Mutating a nanobody against a Cardiobacterium DUF4878 protein

The target is a DUF4878 domain-containing protein from Cardiobacterium. The site in question spans a set of strands, with adjoining loops and a short stretch of helix.

Target sequence, possibly a single domain of the protein: MKKHLFPLIAALAFPLAHAADSALDAARLFFEAVRDQQGAAAVAQLAIPADQRDAFQKMIDNGDITRIFAEHGGIERFSIDETGVKDTQHQLVRVTVHSKDGNSAPFGDILIIHTDDRGWLVDARSF

Starting binder, a 113-residue nanobody: DVQLVESGGGLVQPGGSLRLSCAASESSFILLRIAWYRQGPGEQRELVAVITSDGLAIYADSVKGRFTISRDNAKNMVYLLMSNLRPEDTAVYYCNRGSDEPWGQGTQVTVSS

Predicted complex (target, then binder):
């Protein structure tokens, strides 16, 4: 009876684990994970030295980033725009935070890199 | 706390060259990722070039082949070498980490015959 559920769960999980296909998608996935305080999902979209990974994940899980926007009711969404500064393996994208009270503010220009094995990732050198 | 200070601007004829400098106001502050921006008269501030702490340089198409961003880690300086300058390069130039709220005063570059 319970064995009937495991094949379905495995099939549903596989397609959602792959890396982003574009720099804009990589930024979107990363910043949505930050908004939602999902540190593991955020670091999965991040190019970062292995010895810094746990600290970064905890910073996101603890709300250290999202607390900055609490005075505006929290983060509603991000908008991600091209800056035109790019080459075949690197792009700078402009990230704007849109808060639940209607406030909008620049988050910054974020470096996105293309890796051979993981696709487009946010680069920790952005921070 | 720490401010980034731009210098090296001036008046130059078309085809000329200038080198801009970016320094931290405190020498103990290490410049990591640094970007140059510019804002022309009546225009929005635009990203021009970026250099990472390990020296990766990335440029806007409008300046590729004419501008070179570089860094000297021993002096904790970032530079923008501008060559073959055109009237449309006239702007106030700023260096920034790309997320800092206070912008410096910038350095004026004027390209005029």
């Amino acid at each position: 009876m319970k064995k009937h559920l495991f094949p379905l769960i495995a099939a549903l999980a596989f397609p959602l684990a792959h890396a982003a296909d574009s720099a804009l998608d990589a930024a979107r996935l990363f910043f949505e994970a930050v908004r939602d305080q999902q540190g593991a999902a955020a670091v999965a979209q991040l190019a970062i030295p292995a010895d810094q990974r746990d600290a970064f994940q905890k910073m996101i899980d603890n709300g250290d980033i999202t607390r900055i926007f609490a005075e505006h009711g929290g983060i509603e969404r991000f908008s991600i725009d091209e800056t035109g500064v790019k080459d075949t393996q690197h792009q700078l994208v402009r990230v704007t935070v849109h808060s639940k009270d209607g406030n909008s503010a620049p988050f910054g220009d974020i470096l996105i890199i293309h890796t051979d094995d993981r696709g487009w990732l946010v680069d920790a050198r952005s921070f | 706390d720490v401010q980034l200070v731009e210098s090296g601007g001036g008046l130059v004829q078309p085809g000329g060259s200038l080198r801009l400098s970016c320094a931290a106001s405190e020498s103990s502050f290490i410049l990591l990722r640094i970007a140059w921006y510019r804002q022309g008269p009546g225009e929005q501030r635009e990203l021009v070039a970026v250099i990472t702490s390990d020296g990766l340089a990335i440029y806007a198409d409008s300046v590729k082949g004419r501008f070179t961003i570089s860094r000297d880690n021993a002096k904790n300086m970032v530079y923008l070498l501008m060559s073959n300058l055109r009237p449309e390069d006239t702007a106030v130039y700023y260096c920034n980490r790309g997320s800092d709220e206070p912008w410096g005063q910038g350095t004026q570059v004027t390209v005029s015959s």

Numbering runs sequentially along each chain and follows no antibody scheme. All structures and effects here are computed predictions, and real binding may differ. Each mutant is made from the parent sequence, meaning the best design so far, and compared with it.

We begin with binder Val50 to Ile and Tyr59 to Trp, both in CDR2. Val50 rests on target Leu92, while Tyr59 grazes target Gly84, Val85 and Lys86. The pair greatly weakens predicted binding. No reliable binding arrangement emerges, and neither mutation can be blamed alone.

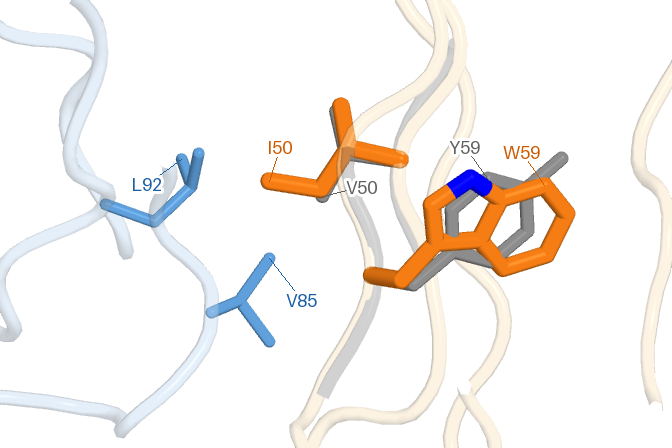
Val50 to Ile and Tyr59 to Trp are overlaid on the parent pose near target Val85 and Leu92, with old side chains gray, new ones orange and target residues blue. Here and below, any dashes link polar atoms that lie close in one sampled model; some don't hold up in repeat predictions, and the text doesn't count them.

Next come Arg33 to Leu in CDR1 and Leu56 to Phe in CDR2. Arg33 hydrogen-bonds to the backbone of target Asp109, and Leu56 lies against target His90. Once both are introduced, the modelled interaction weakens sharply. The complex is too uncertain to show why.

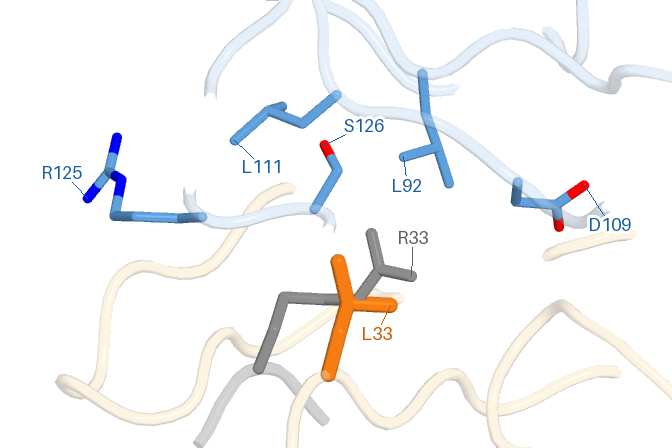
Arg33 to Leu is shown near target Asp109, Arg125 and Ser126.

Leu32 to Pro changes a CDR1 residue with no consistent target contact. It makes the nanobody a better predicted binder. Pro32 has no stable contact either, but binder Tyr37 now packs against target Asp109, and binder Asp100 against target Pro106. Proline restricts the backbone, so it may help by shaping the loop. Pro32 joins the parent sequence.

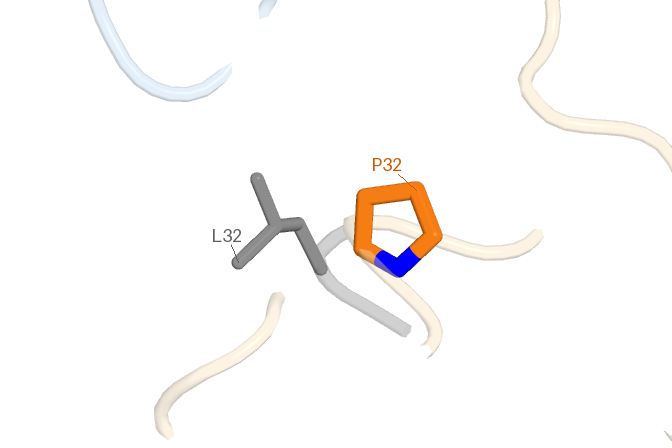
Leu32 to Pro is shown with no target residue close enough to draw.

Arg33 to Asn shortens the side chain that bonds to the backbone of target Asp109. The computed effect on binding is strongly negative. Asn33 bonds to the backbone of target Arg125 instead, and a short polar group may fill this space poorly.

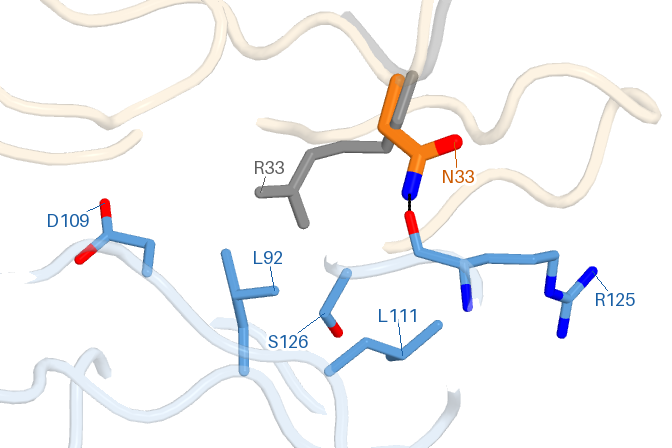
Arg33 to Asn is shown near target Asp109, Arg125 and Ser126.

Asp100 to Ser alters a CDR3 residue that touches target Pro106 and shares a backbone hydrogen bond with target Phe107. It appears to have little effect on predicted binding. Ser100 keeps no lasting contact, but binder Arg33 gains a bond to the backbone of target Ser126, which may compensate. The parent sequence keeps Asp100.

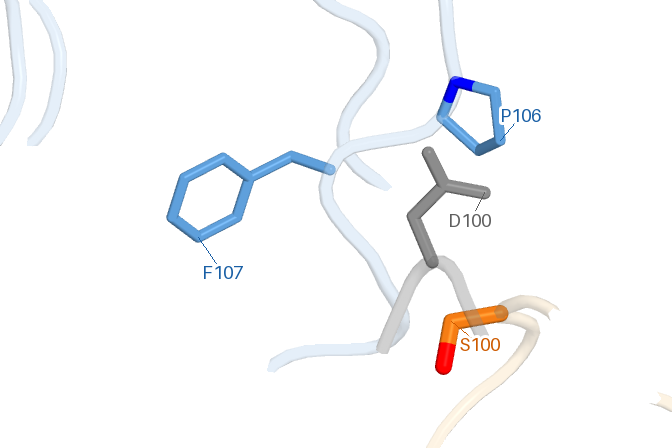
Asp100 to Ser is shown beside target Pro106 and Phe107.

Asp54 to Ala replaces the CDR2 residue that forms a salt bridge with target Arg125. It renders the binder far less potent in the prediction. No dependable pose remains, suggesting that the charge pair helps anchor the nanobody.

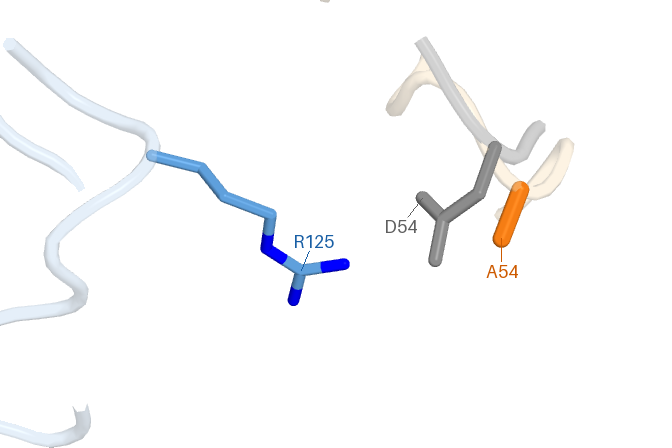
Asp54 to Ala is shown beside target Arg125.

Ile58 to Ser comes with Tyr59 to Leu. In CDR2, Ile58 nestles against target Val85, Lys86 and His90, while Tyr59 brushes the target loop around Val85. Together they severely weaken expected binding, leaving the nanobody's placement uncertain. Loss of isoleucine's nonpolar packing is a plausible cause, though Leu59 may contribute.

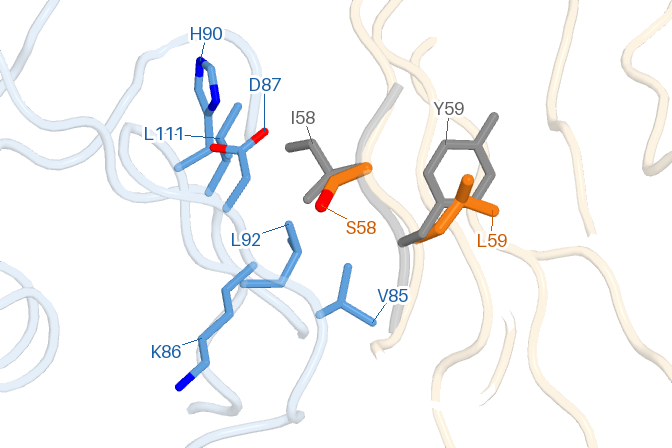
Ile58 to Ser and Tyr59 to Leu are overlaid on the parent pose near target Val85, Lys86 and His90.

Thr52 to Lys changes a CDR2 residue lying against target Arg125. With lysine in place, the predicted interaction becomes much weaker. The model finds no convincing complex, perhaps because a long, positive side chain crowds and repels the arginine.

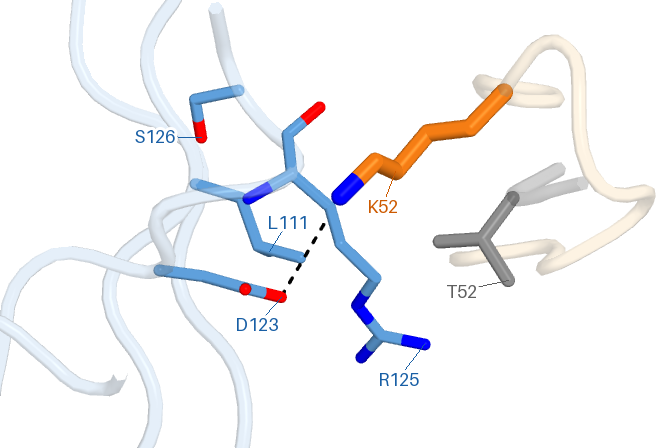
Thr52 to Lys is shown near target Asp123, Arg125 and Ser126.

Val50 to Leu and Thr52 to Gly alter the residues touching target Leu92 and Arg125, respectively. This mutant is a far poorer predicted binder than the parent sequence, with no trustworthy pose. Leucine may be too bulky, or glycine may remove useful packing.

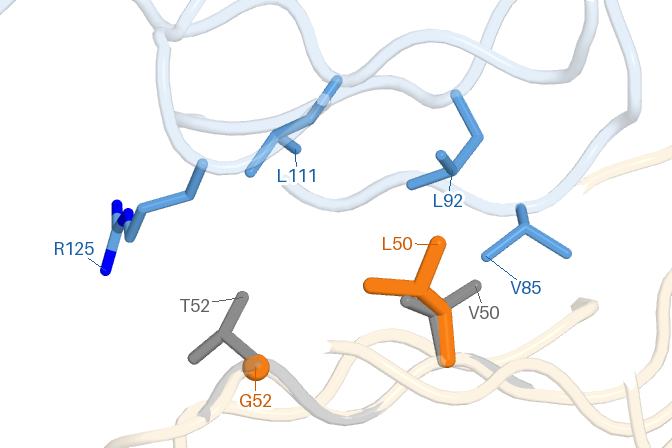
Val50 to Leu and Thr52 to Gly are overlaid on the parent pose near target Leu92 and Arg125.

In CDR3, Gly98 to Asn accompanies Asp100 to Leu. Gly98 pairs backbone to backbone with target Asp109, and Asp100 meets target Pro106 and Phe107. The modelled effect is roughly neutral, so neither is kept. Asn98 touches target Gly108 and bonds to the Asp109 backbone, while Leu100 covers Pro106 and Phe107. Binder Tyr37 loses its packing against Asp109, possibly offsetting these gains.

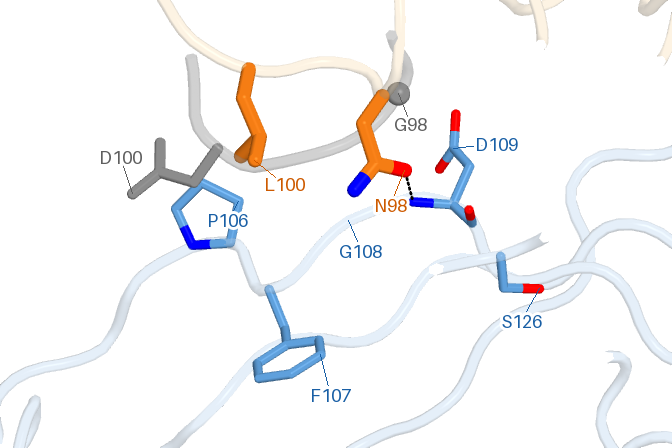
Gly98 to Asn and Asp100 to Leu are shown along target Pro106 through Asp109.

Asp100 to Leu is now paired with Ser99 to Gly. Asp100 contacts target Pro106 and Phe107, while Ser99 only skims target Phe107 and Gly108. The combination is predicted to improve binding. Leu100 lies across Pro106, Phe107 and Gly108, Gly99 makes only glancing contact, and binder Arg33 gains a bond to the backbone of target Ser126. Glycine's flexibility may let leucine settle onto the strand. Both mutations enter the parent sequence.

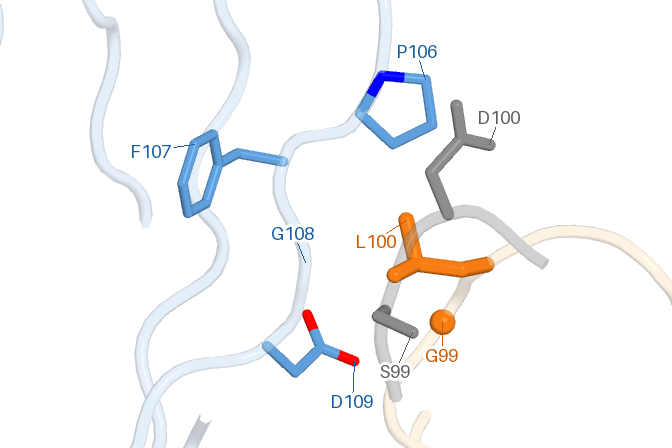
Ser99 to Gly and Asp100 to Leu are shown along target Pro106 through Asp109.

The next mutant combines Arg33 to Met with Gly98 to Arg. Arg33 bonds to the backbones of target Asp109 and Ser126 and leans on the latter, while Gly98 has its backbone bond to Asp109. The pair renders the binder more potent in the model. Met33 retains the Ser126 packing. Arg98 keeps the backbone pairing, adds a bond to the backbone of target Phe107, and lies against target Gly108 and Ile110. This wider grip may outweigh the bonds lost at position 33, although neither mutation is tested alone. Both are carried forward.

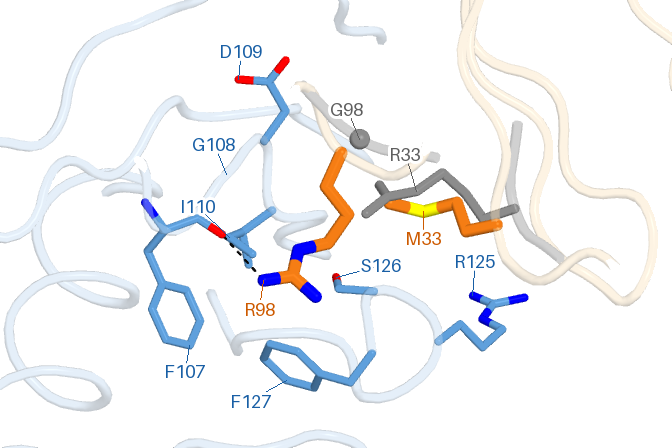
Arg33 to Met and Gly98 to Arg are shown near target Phe107 through Ile110 and Ser126.

Arg98 to Tyr puts an aromatic ring where arginine runs along target Phe107 through Ile110. It weakens predicted binding. Tyr98 keeps the Asp109 backbone bond and touches target Phe127, and binder Met33 reaches target Leu111. These contacts probably fail to replace arginine's hold on the strand.

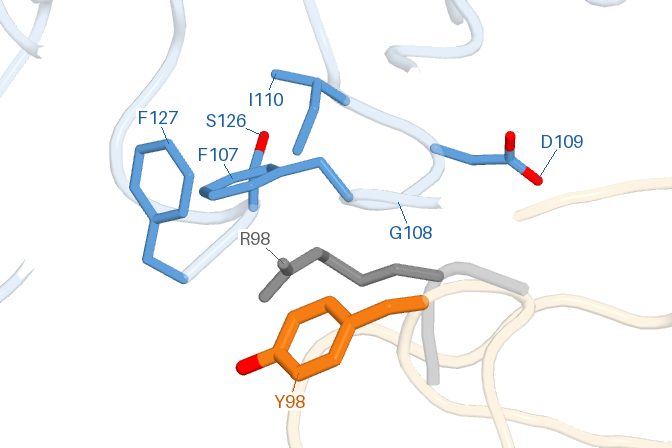
Arg98 to Tyr is shown near target Phe107 through Ile110 and Phe127.

Thr52 to His and Leu100 to Gln change the residues packed against target Arg125 and target Pro106 through Gly108, respectively. Once they are introduced, the computed interaction weakens. His52 hydrogen-bonds to Arg125 and Gln100 to the Pro106 and Phe107 backbones, but Gln100 packs only against Phe107, and binder Arg98 loses target Ile110. New hydrogen bonds must compete with water and may not repay the lost packing.

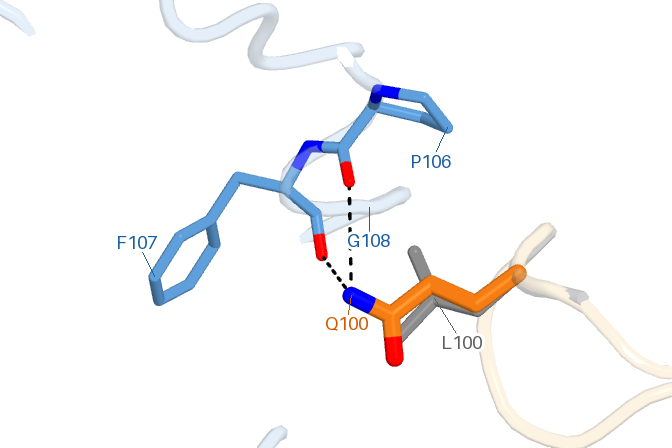
Leu100 to Gln is shown beside target Pro106, Phe107 and Gly108.

Val50 to Ala and Leu56 to Phe alter the partners of target Leu92 and His90. The result is a roughly equivalent predicted binder, and the parent sequence stands. Ala50 hardly reaches Leu92, whereas Phe56 keeps His90 and adds target Leu111, so loss and gain may cancel. This tolerance of Phe56 hints that Leu33 caused the earlier pair's setback, though the background differs.

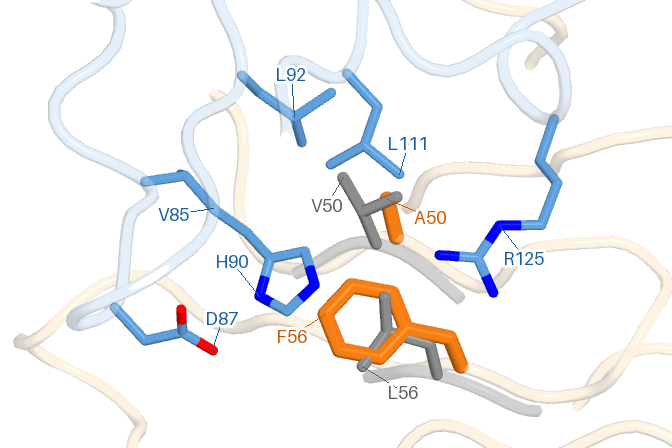
Val50 to Ala and Leu56 to Phe are shown near target His90, Leu92 and Leu111.

Tyr59 to Arg is combined with Arg98 to Tyr. Tyr59 skirts target Gly84 through Lys86, and Arg98 holds target Phe107 through Ile110. The expected effect on binding is strongly negative. Arg59 stays marginal and Tyr98 retains only the Asp109 backbone bond, though binder Met33 gains target Leu111. The drop exceeds that of Tyr98 alone, implicating Arg59 for reasons its contacts do not explain.

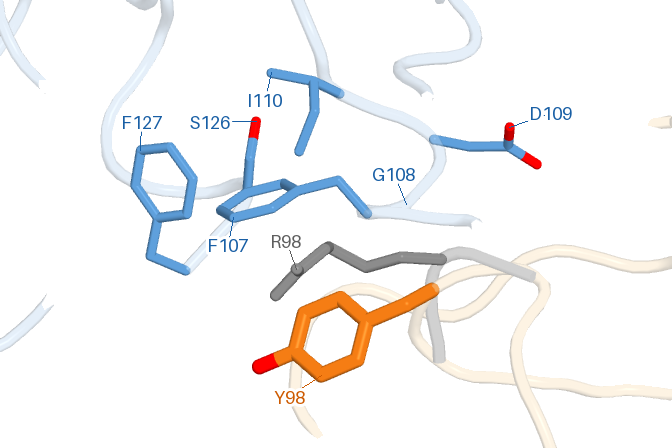
Arg98 to Tyr is shown with target Phe107 through Ile110, Ser126 and Phe127.

Asp54 to Lys and Leu56 to Trp replace the salt-bridge partner of target Arg125 and the residue against target His90. They appear to impair modelled binding severely. Trp56 still meets His90 and binder Met33 gains target Leu111, but Lys54 puts a positive charge against Arg125, and binder Thr52 loses its contact there. Losing the salt bridge is the likely cause, as with alanine, now with repulsion added.

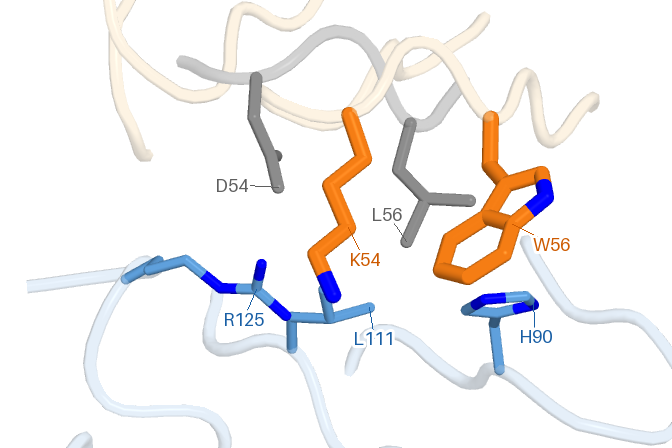
Asp54 to Lys and Leu56 to Trp are shown near target His90, Leu111 and Arg125.

The best design carries Leu32 to Pro, Arg33 to Met, Gly98 to Arg, Ser99 to Gly and Asp100 to Leu. It is predicted to bind far better than the starting nanobody, with a confidently modelled interface.

Final sequence: DVQLVESGGGLVQPGGSLRLSCAASESSFILPMIAWYRQGPGEQRELVAVITSDGLAIYADSVKGRFTISRDNAKNMVYLLMSNLRPEDTAVYYCNRRGLEPWGQGTQVTVSS

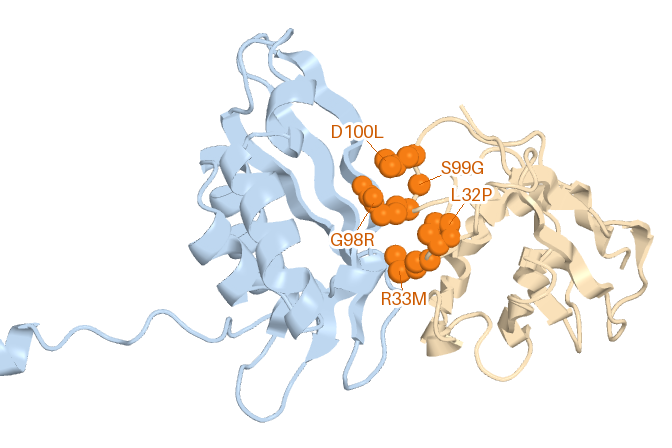
The final complex shows the target in pale blue and the binder in pale orange, with the mutated side chains as orange spheres.

For this target, the predictions favor a CDR3 that follows the strand from target Pro106 to Ile110, with a long, hydrogen-bonding Arg98, a flexible Gly99 and a nonpolar Leu100. In CDR1 they favor Pro32 and accept Met33 alongside Arg98, but disfavor a short polar asparagine at 33.

They also favor preserving CDR2: acidic Asp54 and small Thr52 against target Arg125, and nonpolar Val50, Leu56 and Ile58 over target Leu92, His90 and Val85. Framework residues Tyr37, Leu47 and Lys64 also contact the target, though none is tested by mutation. Avoid positive charge at binder positions 52 and 54, and be wary of trading packing for polar contacts. Enlarging binder Val50 or replacing Tyr59 also looks risky, although that evidence comes only from paired mutations.